The target is a toxin co-regulated pilus biosynthesis Q family protein from Xanthomonadaceae.

Target sequence: MNRLSDVTHAIPLQQTHVYQSSPTDSTLKGLLTRWAKDGGMTLSYLHPNDYTLYVPVGDIRTTSIVEAAAELSRAYAGQGVVVSVEKSRIIVSVAGGSTDVEPLPAAGIAPMSPTPAR

Starting nanobody (VHH) binder, numbered sequentially along the chain: EVQLVESGGRLVRTGGSLRLSCAASGFTSSIDTMGWFRQAPGKEREVVAAIDVDGGDTWHADSVKGRFTISRDNAKNTVYLQMNSLKPEDTAVYYCAAGVYSSSTDRFHNYWGQGTQVTVSS

Folding the sequences together gives this model.
């Protein structure tokens, strides 16, 4: 007799992701790599430097990646860091310049890996 | 054994062109971001251009937009800075930089080379 369990197993929720720092995050690029992966986005890191996380980053907690990017931009404005979102892409760049982004692949299977390969 | 090796800096006339190269070697993880800084005498170092090596997205500072172009080779080990319409204010030491994720330490590391001198004469 095949009987279903009396207890439902939670399918991992497809809830809106909460963007916040974690104790395992150590740098801005690392944090954003994790956020992109968690949110199903691509990270385009167009800043030649990485930065340590510091207190204002710990205050970020939101379900909006656009709001999270704006909060990061404020936190790192003194370093000239700009964090923005374009469709499914998180972009990190430098104030006082402009970006040229490649078009996202057409609908279908896209090879959109986070930056470091393991 | 990690190395970033710049080349191509020299004396050129105003209005001239020059191409800088930066070859990356000795990295155990893939490099995903490379860029160019410059530092003129008595000034702070400034970012000139950056590229996402895998995706090809680029960034250029307003001061060089339309004149300088960052690019990469097919193997994604070398980036270039094509510098056109050079001006005396472009005179600086140009440094290559790379961001690399180390899976062994779960950390990102910045590397940069020793720099190459570009001098633009009037």
């Amino acid at each position: 007799m095949n009987r279903l369990s009396d207890v439902t197993h939670a399918i991992p929720l497809q809830q809106t992701h909460v963007y916040q720092s974690s104790p395992t995050d150590s740098t801005l690029k690392g944090l954003l790599t994790r956020w992109a992966k968690d949110g199903g986005m691509t990270l385009s890191y167009l800043h030649p430097n990485d930065y340590t996380l510091y207190v204002p980053v710990g205050d970020i907690r939101t379900t909006s990646i656009v709001e999270a990017a704006a909060e990061l931009s404020r936190a790192y404005a003194g370093q000239g860091v700009v964090v923005s979102v374009e469709k499914s892409r998180i972009i990190v760049s430098v104030a006082g310049g402009s970006t040229d982004v490649e078009p996202l692949p057409a609908a279908g299977i896209a090879p959109m890996s986070p930056t470091p390969a393991r | 054994e990690v190395q970033l090796v710049e080349s191509g800096g020299r004396l050129v006339r105003t209005g001239g062109s020059l191409r800088l190269s930066c070859a990356a070697s000795g990295f155990t993880s893939s490099i995903d971001t490379m860029g160019w800084f410059r530092q003129a005498p008595g000034k702070e170092r400034e970012v000139v251009a950056a590229i996402d090596v895998d995706g090809g997205d680029t960034w250029h500072a307003d001061s060089v937009k339309g004149r300088f172009t960052i690019s990469r080779d097919n193997a994604k080990n070398t980036v270039y800075l094509q510098m056109n319409s050079l001006k005396p204010e472009d005179t600086a030491v140009y440094y290559c930089a790379a961001g690399v994720y180390s899976s062994s330490t779960d950390r990102f590391h910045n590397y940069w080379g020793q720099g190459t001198q570009v001098t633009v004469s009037s």

All structures and binding outcomes here are computed predictions, and none has been tested by experiment.

Trial 1 makes two substitutions in the binder's CDR1, D32E and T33N. D32 forms a salt bridge with target K29, and T33 hydrogen-bonds to the backbone of target Y45. When the pair is introduced into the starting design, predicted binding improves, and the variant becomes the reference, the design on which further substitutions are made and judged. Both interactions persist. Binder N110 gains a hydrogen bond to the target P48 backbone, while binder V47 and D57 lose contact with target P48 and L46, respectively. The longer side chains may let the binder settle more favorably, but their contributions cannot be separated.

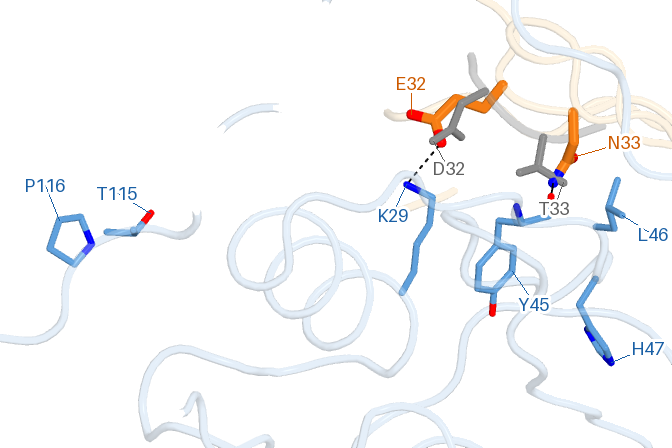
D32E and T33N near target K29, Y45 and H47, with old side chains in gray, new ones in orange and target residues in blue. The close-ups each come from a single predicted structure, whose polar contacts are dashed; the text follows the consensus of the predictions, so the two can differ.

Trial 2 combines D52E in CDR2 with Y101H in CDR3. Binder D52 hydrogen-bonds to target S44, whereas Y101 has no consistent partner. In the presence of both substitutions, modelled binding appears enhanced, and the variant becomes the reference. E52 lies against target S44 and L46, and H101 grazes target K29. The extra methylene of glutamate may cover this surface better, although either substitution could account for the gain.

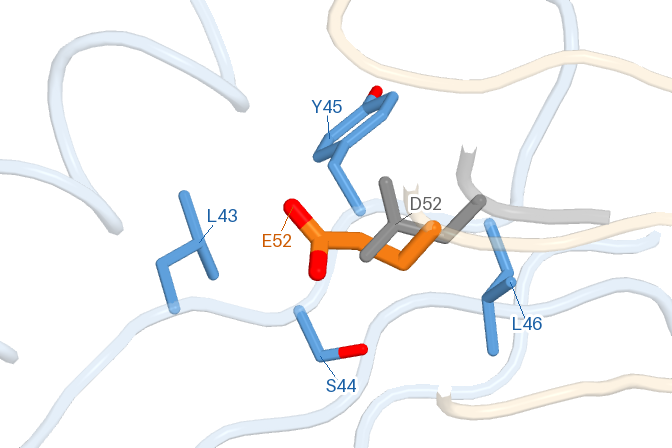
D52E beside target L43, S44, Y45 and L46.

Trial 3 tests W59H in CDR2. The tryptophan rests against target L46, S93, V94, G97, S98 and T99 and hydrogen-bonds to the V94 backbone. Computed against the reference, the outcome is strongly negative for binding, and the substitution is dropped. The variant has no reliable predicted placement on the target. Histidine can also donate a hydrogen bond, but its smaller ring probably cannot match the reach and broad packing surface of the indole.

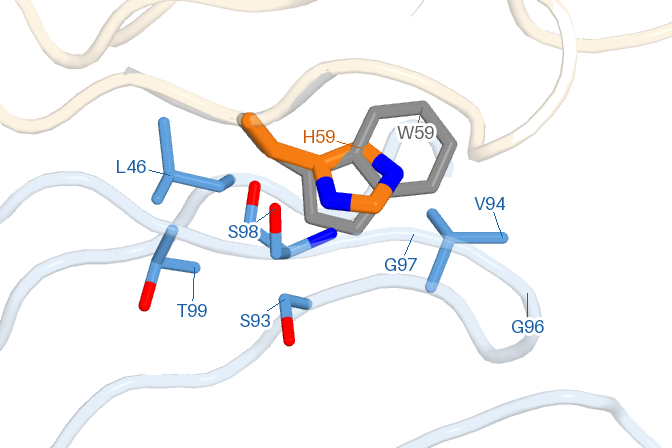
W59H overlaid on the reference pose, with target L46, S93, V94 and G96 to T99.

Trial 4 introduces E52M, replacing the glutamate that lies against target S44 and L46. In short, the prediction is no change in binding, and E52 stays. Methionine keeps both contacts and adds target Y45. That an uncharged side chain of similar length does as well suggests that packing matters more than charge here.

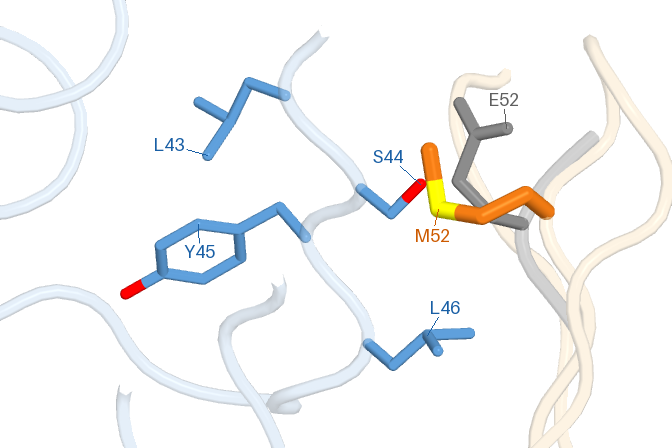
E52M alongside target L43 to L46.

Trial 5 pairs N33S with E52Y. Binder N33 hydrogen-bonds to the target Y45 backbone, and E52 contacts the flanking target residues S44 and L46. For this variant, the interface is predicted to bind far worse, so the reference stands. No dependable complex emerges. Serine may be too short to reach the backbone, or tyrosine too bulky for a site that accepts flexible chains, and the trial does not distinguish these.

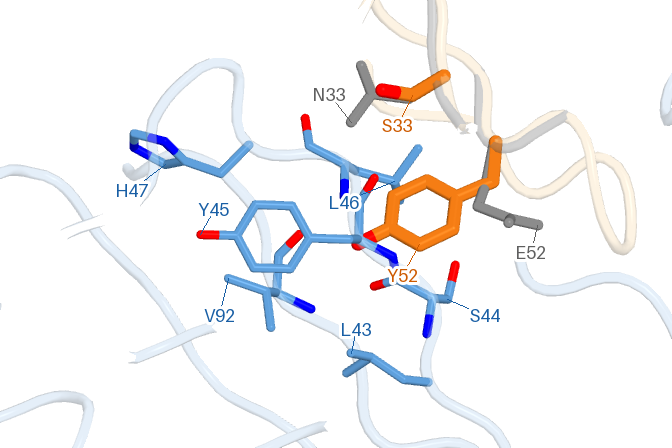
N33S and E52Y superimposed on the reference pose, near target L43 to H47 and V92.

Trial 6 combines D54I and W59H in CDR2. Binder D54 only brushes target P111, while W59 covers target L46 and much of the stretch from S93 to T99. Benchmarked against the reference, the variant ranks far lower for predicted binding and is discarded. Its position on the target is uncertain. W59H alone causes a similar loss, so D54I evidently offers no rescue, and its own effect is unknown.

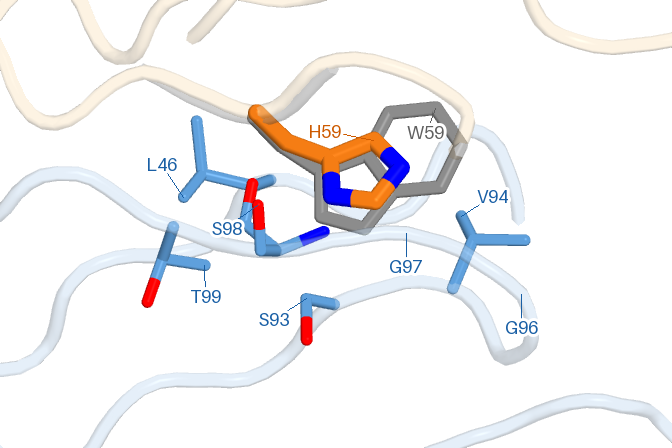
W59H from the double variant, laid onto the reference pose by target L46, V94, G97 and S98.

Trial 7 makes G56F in CDR2 and N110L in CDR3. Binder G56 lightly touches target E102, and N110 sits against target P48 and hydrogen-bonds to its backbone. When these substitutions enter the reference, predicted binding declines sharply, and neither is kept. The model gives no trustworthy arrangement from which to read contacts. Leucine cannot make a side-chain hydrogen bond, and phenylalanine may crowd or strain a turn suited to glycine, so either could be responsible.

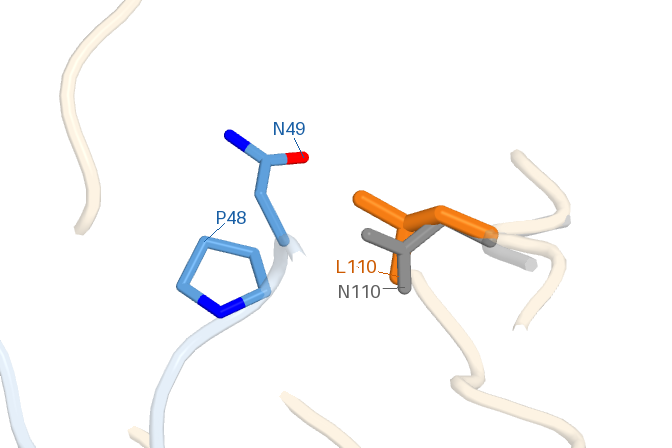
N110L placed on the reference pose beside target P48 and N49.

Trial 8 tests G55L in CDR2, where the glycine makes only marginal contact with target R89 and E102. With leucine present, computed binding appears enhanced, and this variant becomes the reference. L55 packs against T42 and S44 on a target strand, while binder W59 loses its contact with target L46. The likely benefit is that a nonpolar side chain covers strand surface that glycine leaves open.

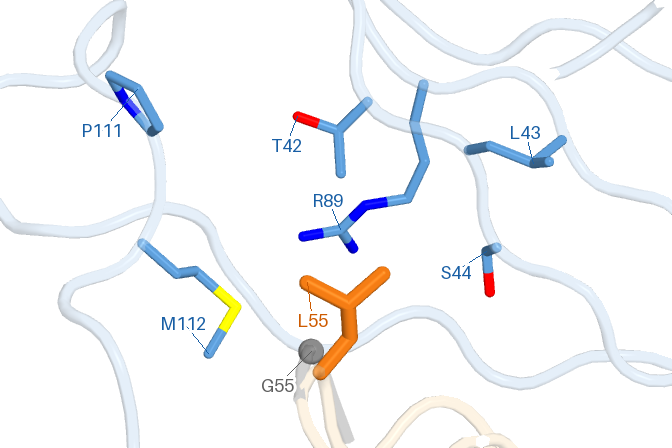
G55L with target T42, L43, S44 and R89.

Trial 9 combines L55I and D57L in CDR2. Binder L55 contacts target T42 and S44. Binder D57 forms a salt bridge with target R89, lies against R89 and V101, and hydrogen-bonds to target S44 and the E102 backbone. Relative to the reference, the computed outcome is strongly negative for binding, and the pair is rejected. The binder shifts, bringing I55 against target R89 and L57 against target L46 and I91. Binder G56 and T58 gain hydrogen bonds to the target backbone, but binder N33 loses one to target H47 and binder F108 leaves target D50. Loss of the aspartate's polar network is a plausible cause, although the branching of isoleucine may contribute.

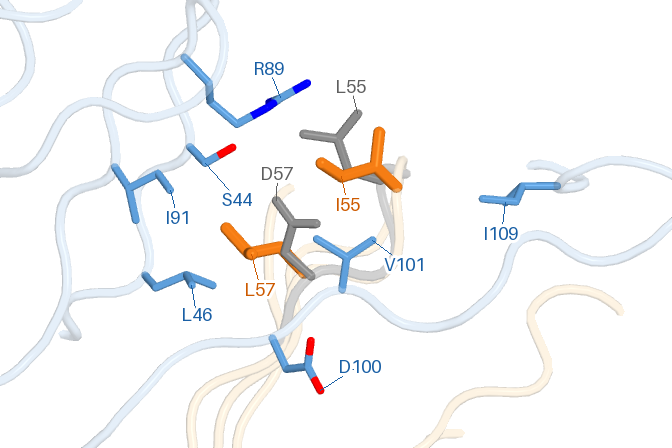
L55I and D57L near target S44, L46, R89 and I91, with the reference binder laid onto the new pose.

Trial 10 pairs N33Q with L55I. Binder N33 hydrogen-bonds to the backbone at target Y45 and H47, and L55 rests on target T42 and S44. In brief, much worse binding is expected, and the reference is retained. The variant cannot be placed with confidence. Glutamine may be too long for those backbone bonds, or isoleucine may fit the strand poorly. L55I also appears in the preceding trial, but neither trial isolates it.

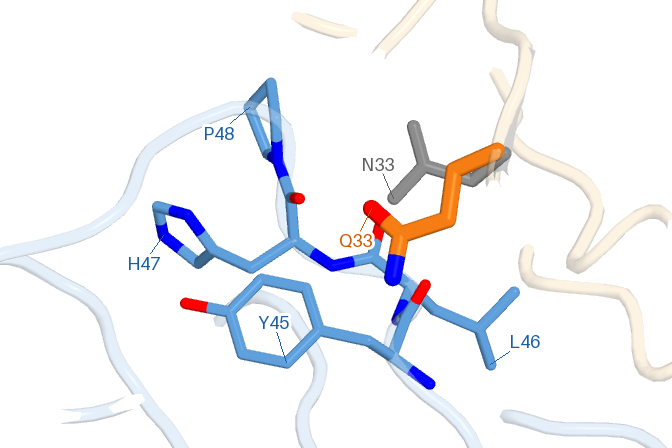
N33Q overlaid on the reference pose, with target Y45 to P48.

Trial 11 introduces T58R in CDR2, at a residue whose backbone hydrogen-bonds to that of target D100. For this variant, the modelled interface binds about as well as before, and T58 stays. Arginine preserves the backbone bond and adds a salt bridge to target E102. The position seems to act mainly through its backbone, with the new ion pair perhaps offset by the cost of desolvating and ordering arginine.

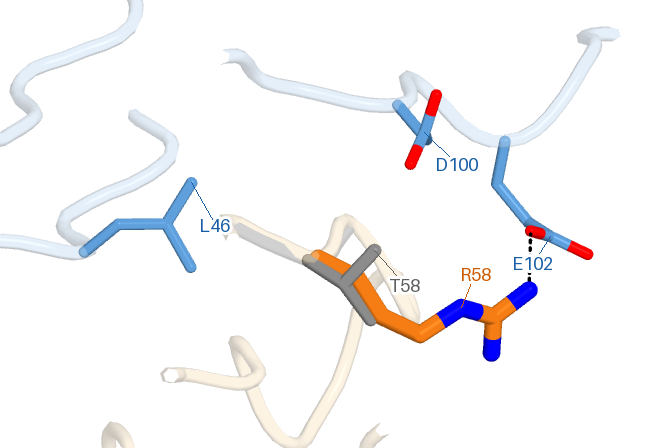
T58R with target L46, D100 and E102.

Trial 12 tests E32R, reversing the charge of the CDR1 residue that pairs with target K29. Compared with the reference, the variant ranks about equally for predicted binding and is not adopted. R32 makes no persistent contact with the target. The salt bridge therefore appears dispensable, as solvent-exposed ion pairs often are.

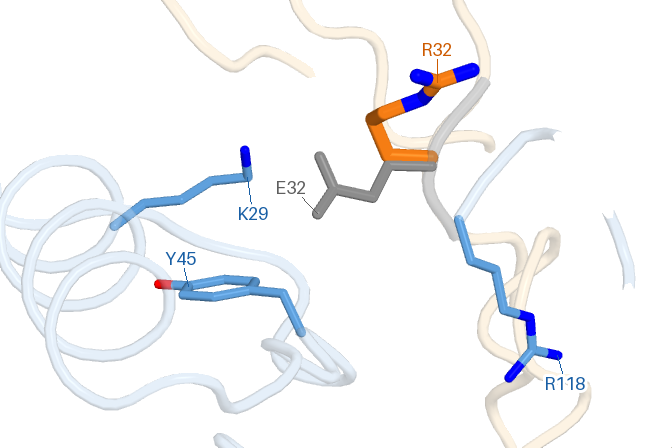
E32R near target K29, Y45 and R118.

Trial 13 combines A50F and D54W in CDR2. Binder A50 just reaches target L46, and D54 has no stable contact. When both are introduced, predicted binding holds steady, and the reference is unchanged. F50 packs against target L46 and P48, and W54 against target P114. Binder W59 also gains contact with target L46 and T99, and binder N110 with target P48. The contacts do not explain why this added packing brings no gain.

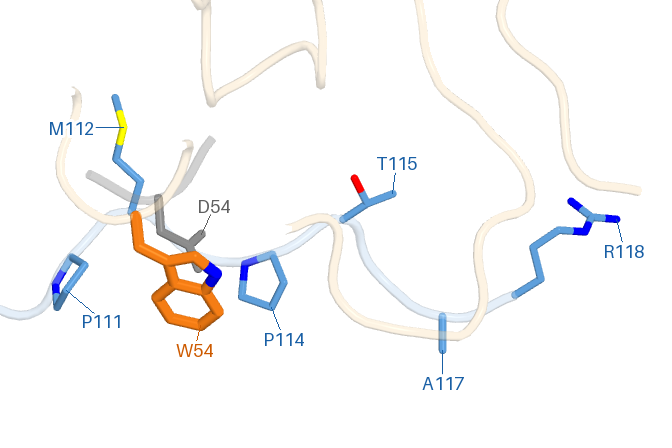
D54W beside target P111, M112, P114 and T115.

Trial 14 makes L55G together with R107Y in CDR3. Binder L55 covers target T42 and S44, while R107 skims target S26 and T27. In the presence of this pair, modelled binding appears diminished, and both substitutions are dropped. G55 only brushes target R89, E102 and P103, and Y107 has similarly faint contact with target N49 and D50. Binder N33 loses its bond to target H47 and binder F108 its contact with target D50, although binder W59 regains target L46. Removal of the leucine is the likelier cause given trial 8, but R107Y may share in the loss.

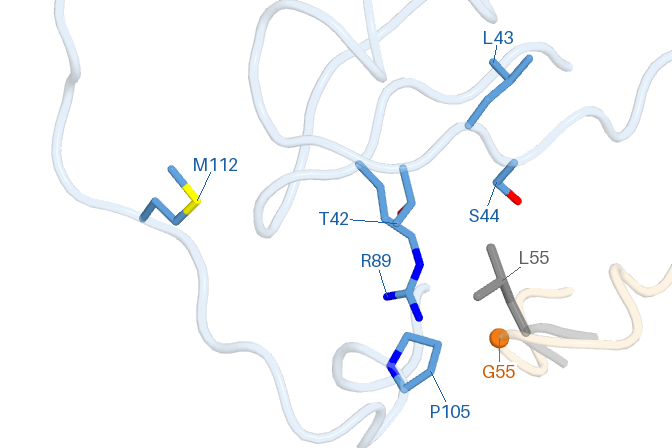
L55G near target T42, S44 and R89.

Trial 15 tests N110R in CDR3, where the asparagine hydrogen-bonds to target N49 and the P48 backbone. Computed against the reference, the outcome is flat for binding, so N110 is retained. The binder shifts, yet arginine keeps both hydrogen bonds and also lies against target P48. The site seems to tolerate extra length in a side chain that can still donate hydrogen bonds.

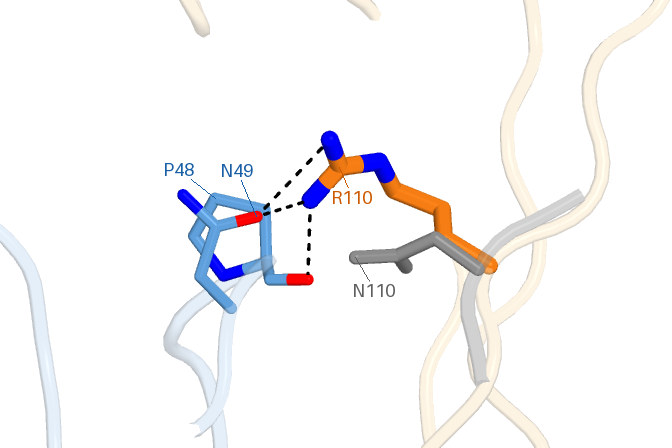
N110R next to target P48 and N49.

Trial 16 introduces E32I, placing a nonpolar residue where glutamate forms the salt bridge with target K29. Put briefly, binding is predicted to be unchanged, and E32 stays. Isoleucine packs against the target lysine instead. Together with E32R, this suggests that the position has little preference for charge.

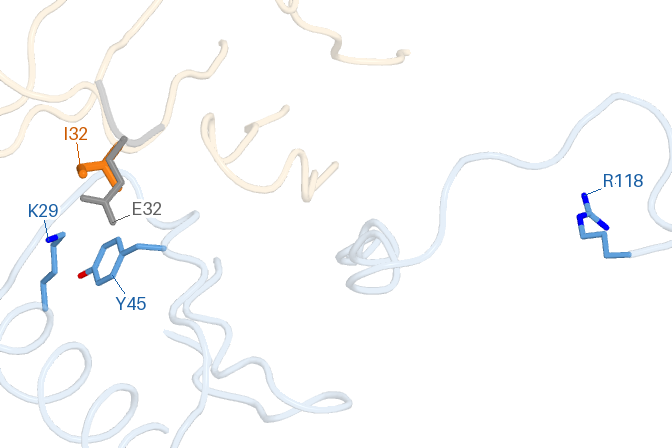
E32I with target K29, Y45 and R118.

Trial 17 combines D57W and W59Y. Binder D57 engages target S44, R89, V101 and E102, while W59 lies on target V94, G97 and S98 and hydrogen-bonds to the V94 backbone. For this variant, the interface is predicted to bind far worse, and it is discarded. No credible bound arrangement is found. Tryptophan cannot replace the aspartate's salt bridge, and tyrosine presents a different shape and donor position from the indole, so either or both may cause the loss.

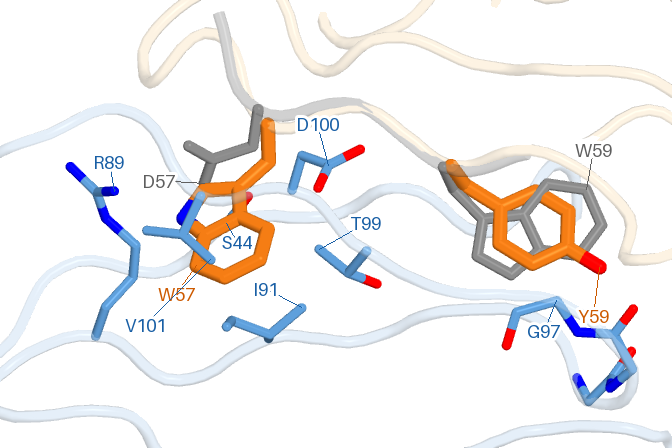
D57W and W59Y superimposed on the reference pose, near target S44, R89, G97, T99 and V101.

The best design overall is the reference established in trial 8, which carries D32E, T33N, D52E, G55L and Y101H. Its predicted binding is far better than that of the starting nanobody, and its interface is modelled with confidence.

Final sequence: EVQLVESGGRLVRTGGSLRLSCAASGFTSSIENMGWFRQAPGKEREVVAAIEVDLGDTWHADSVKGRFTISRDNAKNTVYLQMNSLKPEDTAVYYCAAGVHSSSTDRFHNYWGQGTQVTVSS

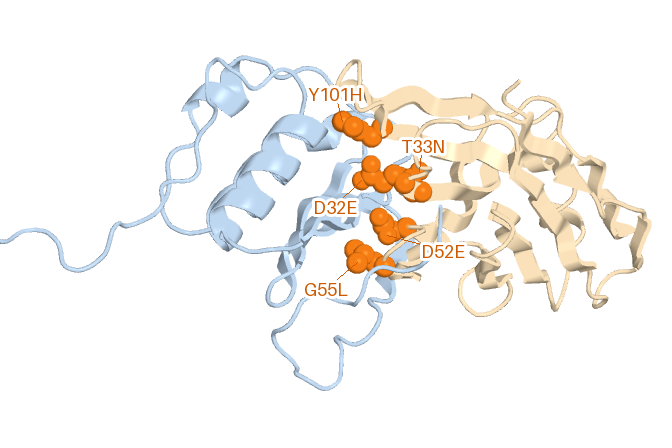
The whole final complex, with the target in pale blue, the binder in pale orange and side chains that differ from the start as orange spheres.

The predictions favor a binder anchored through CDR2. The clearest preferences are tryptophan at binder position 59, spanning target V94, G97 and S98, and leucine at 55, covering target T42 and S44. A long, flexible glutamate or methionine suits position 52, over target S44 and L46. Paired substitutions give less direct support for aspartate at 57, facing target R89 and S44, and asparagine at 33, bonding to the backbone of target Y45 and H47. At 110, a hydrogen-bond donor such as asparagine or arginine suits target P48 and N49.

Around these positions, the modelled interface includes backbone bonds from binder T58, H60 and D62 to target D100, S98 and G96, respectively. Binder F37 and V47 pack against target P48 and V94, binder F108 covers target K29, N49 and D50, and binder H101 hydrogen-bonds to target K29.

Charge at binder position 32, an added salt bridge at 58 and aromatic bulk at 50 and 54 make little predicted difference. The predictions argue against histidine at 59 and glycine at 55. They also advise caution with hydrophobic replacements at 57, serine or glutamine at 33, tyrosine at 52 or 59, isoleucine at 55, phenylalanine at 56 and leucine at 110, each of which is seen only in a strongly unfavorable pair.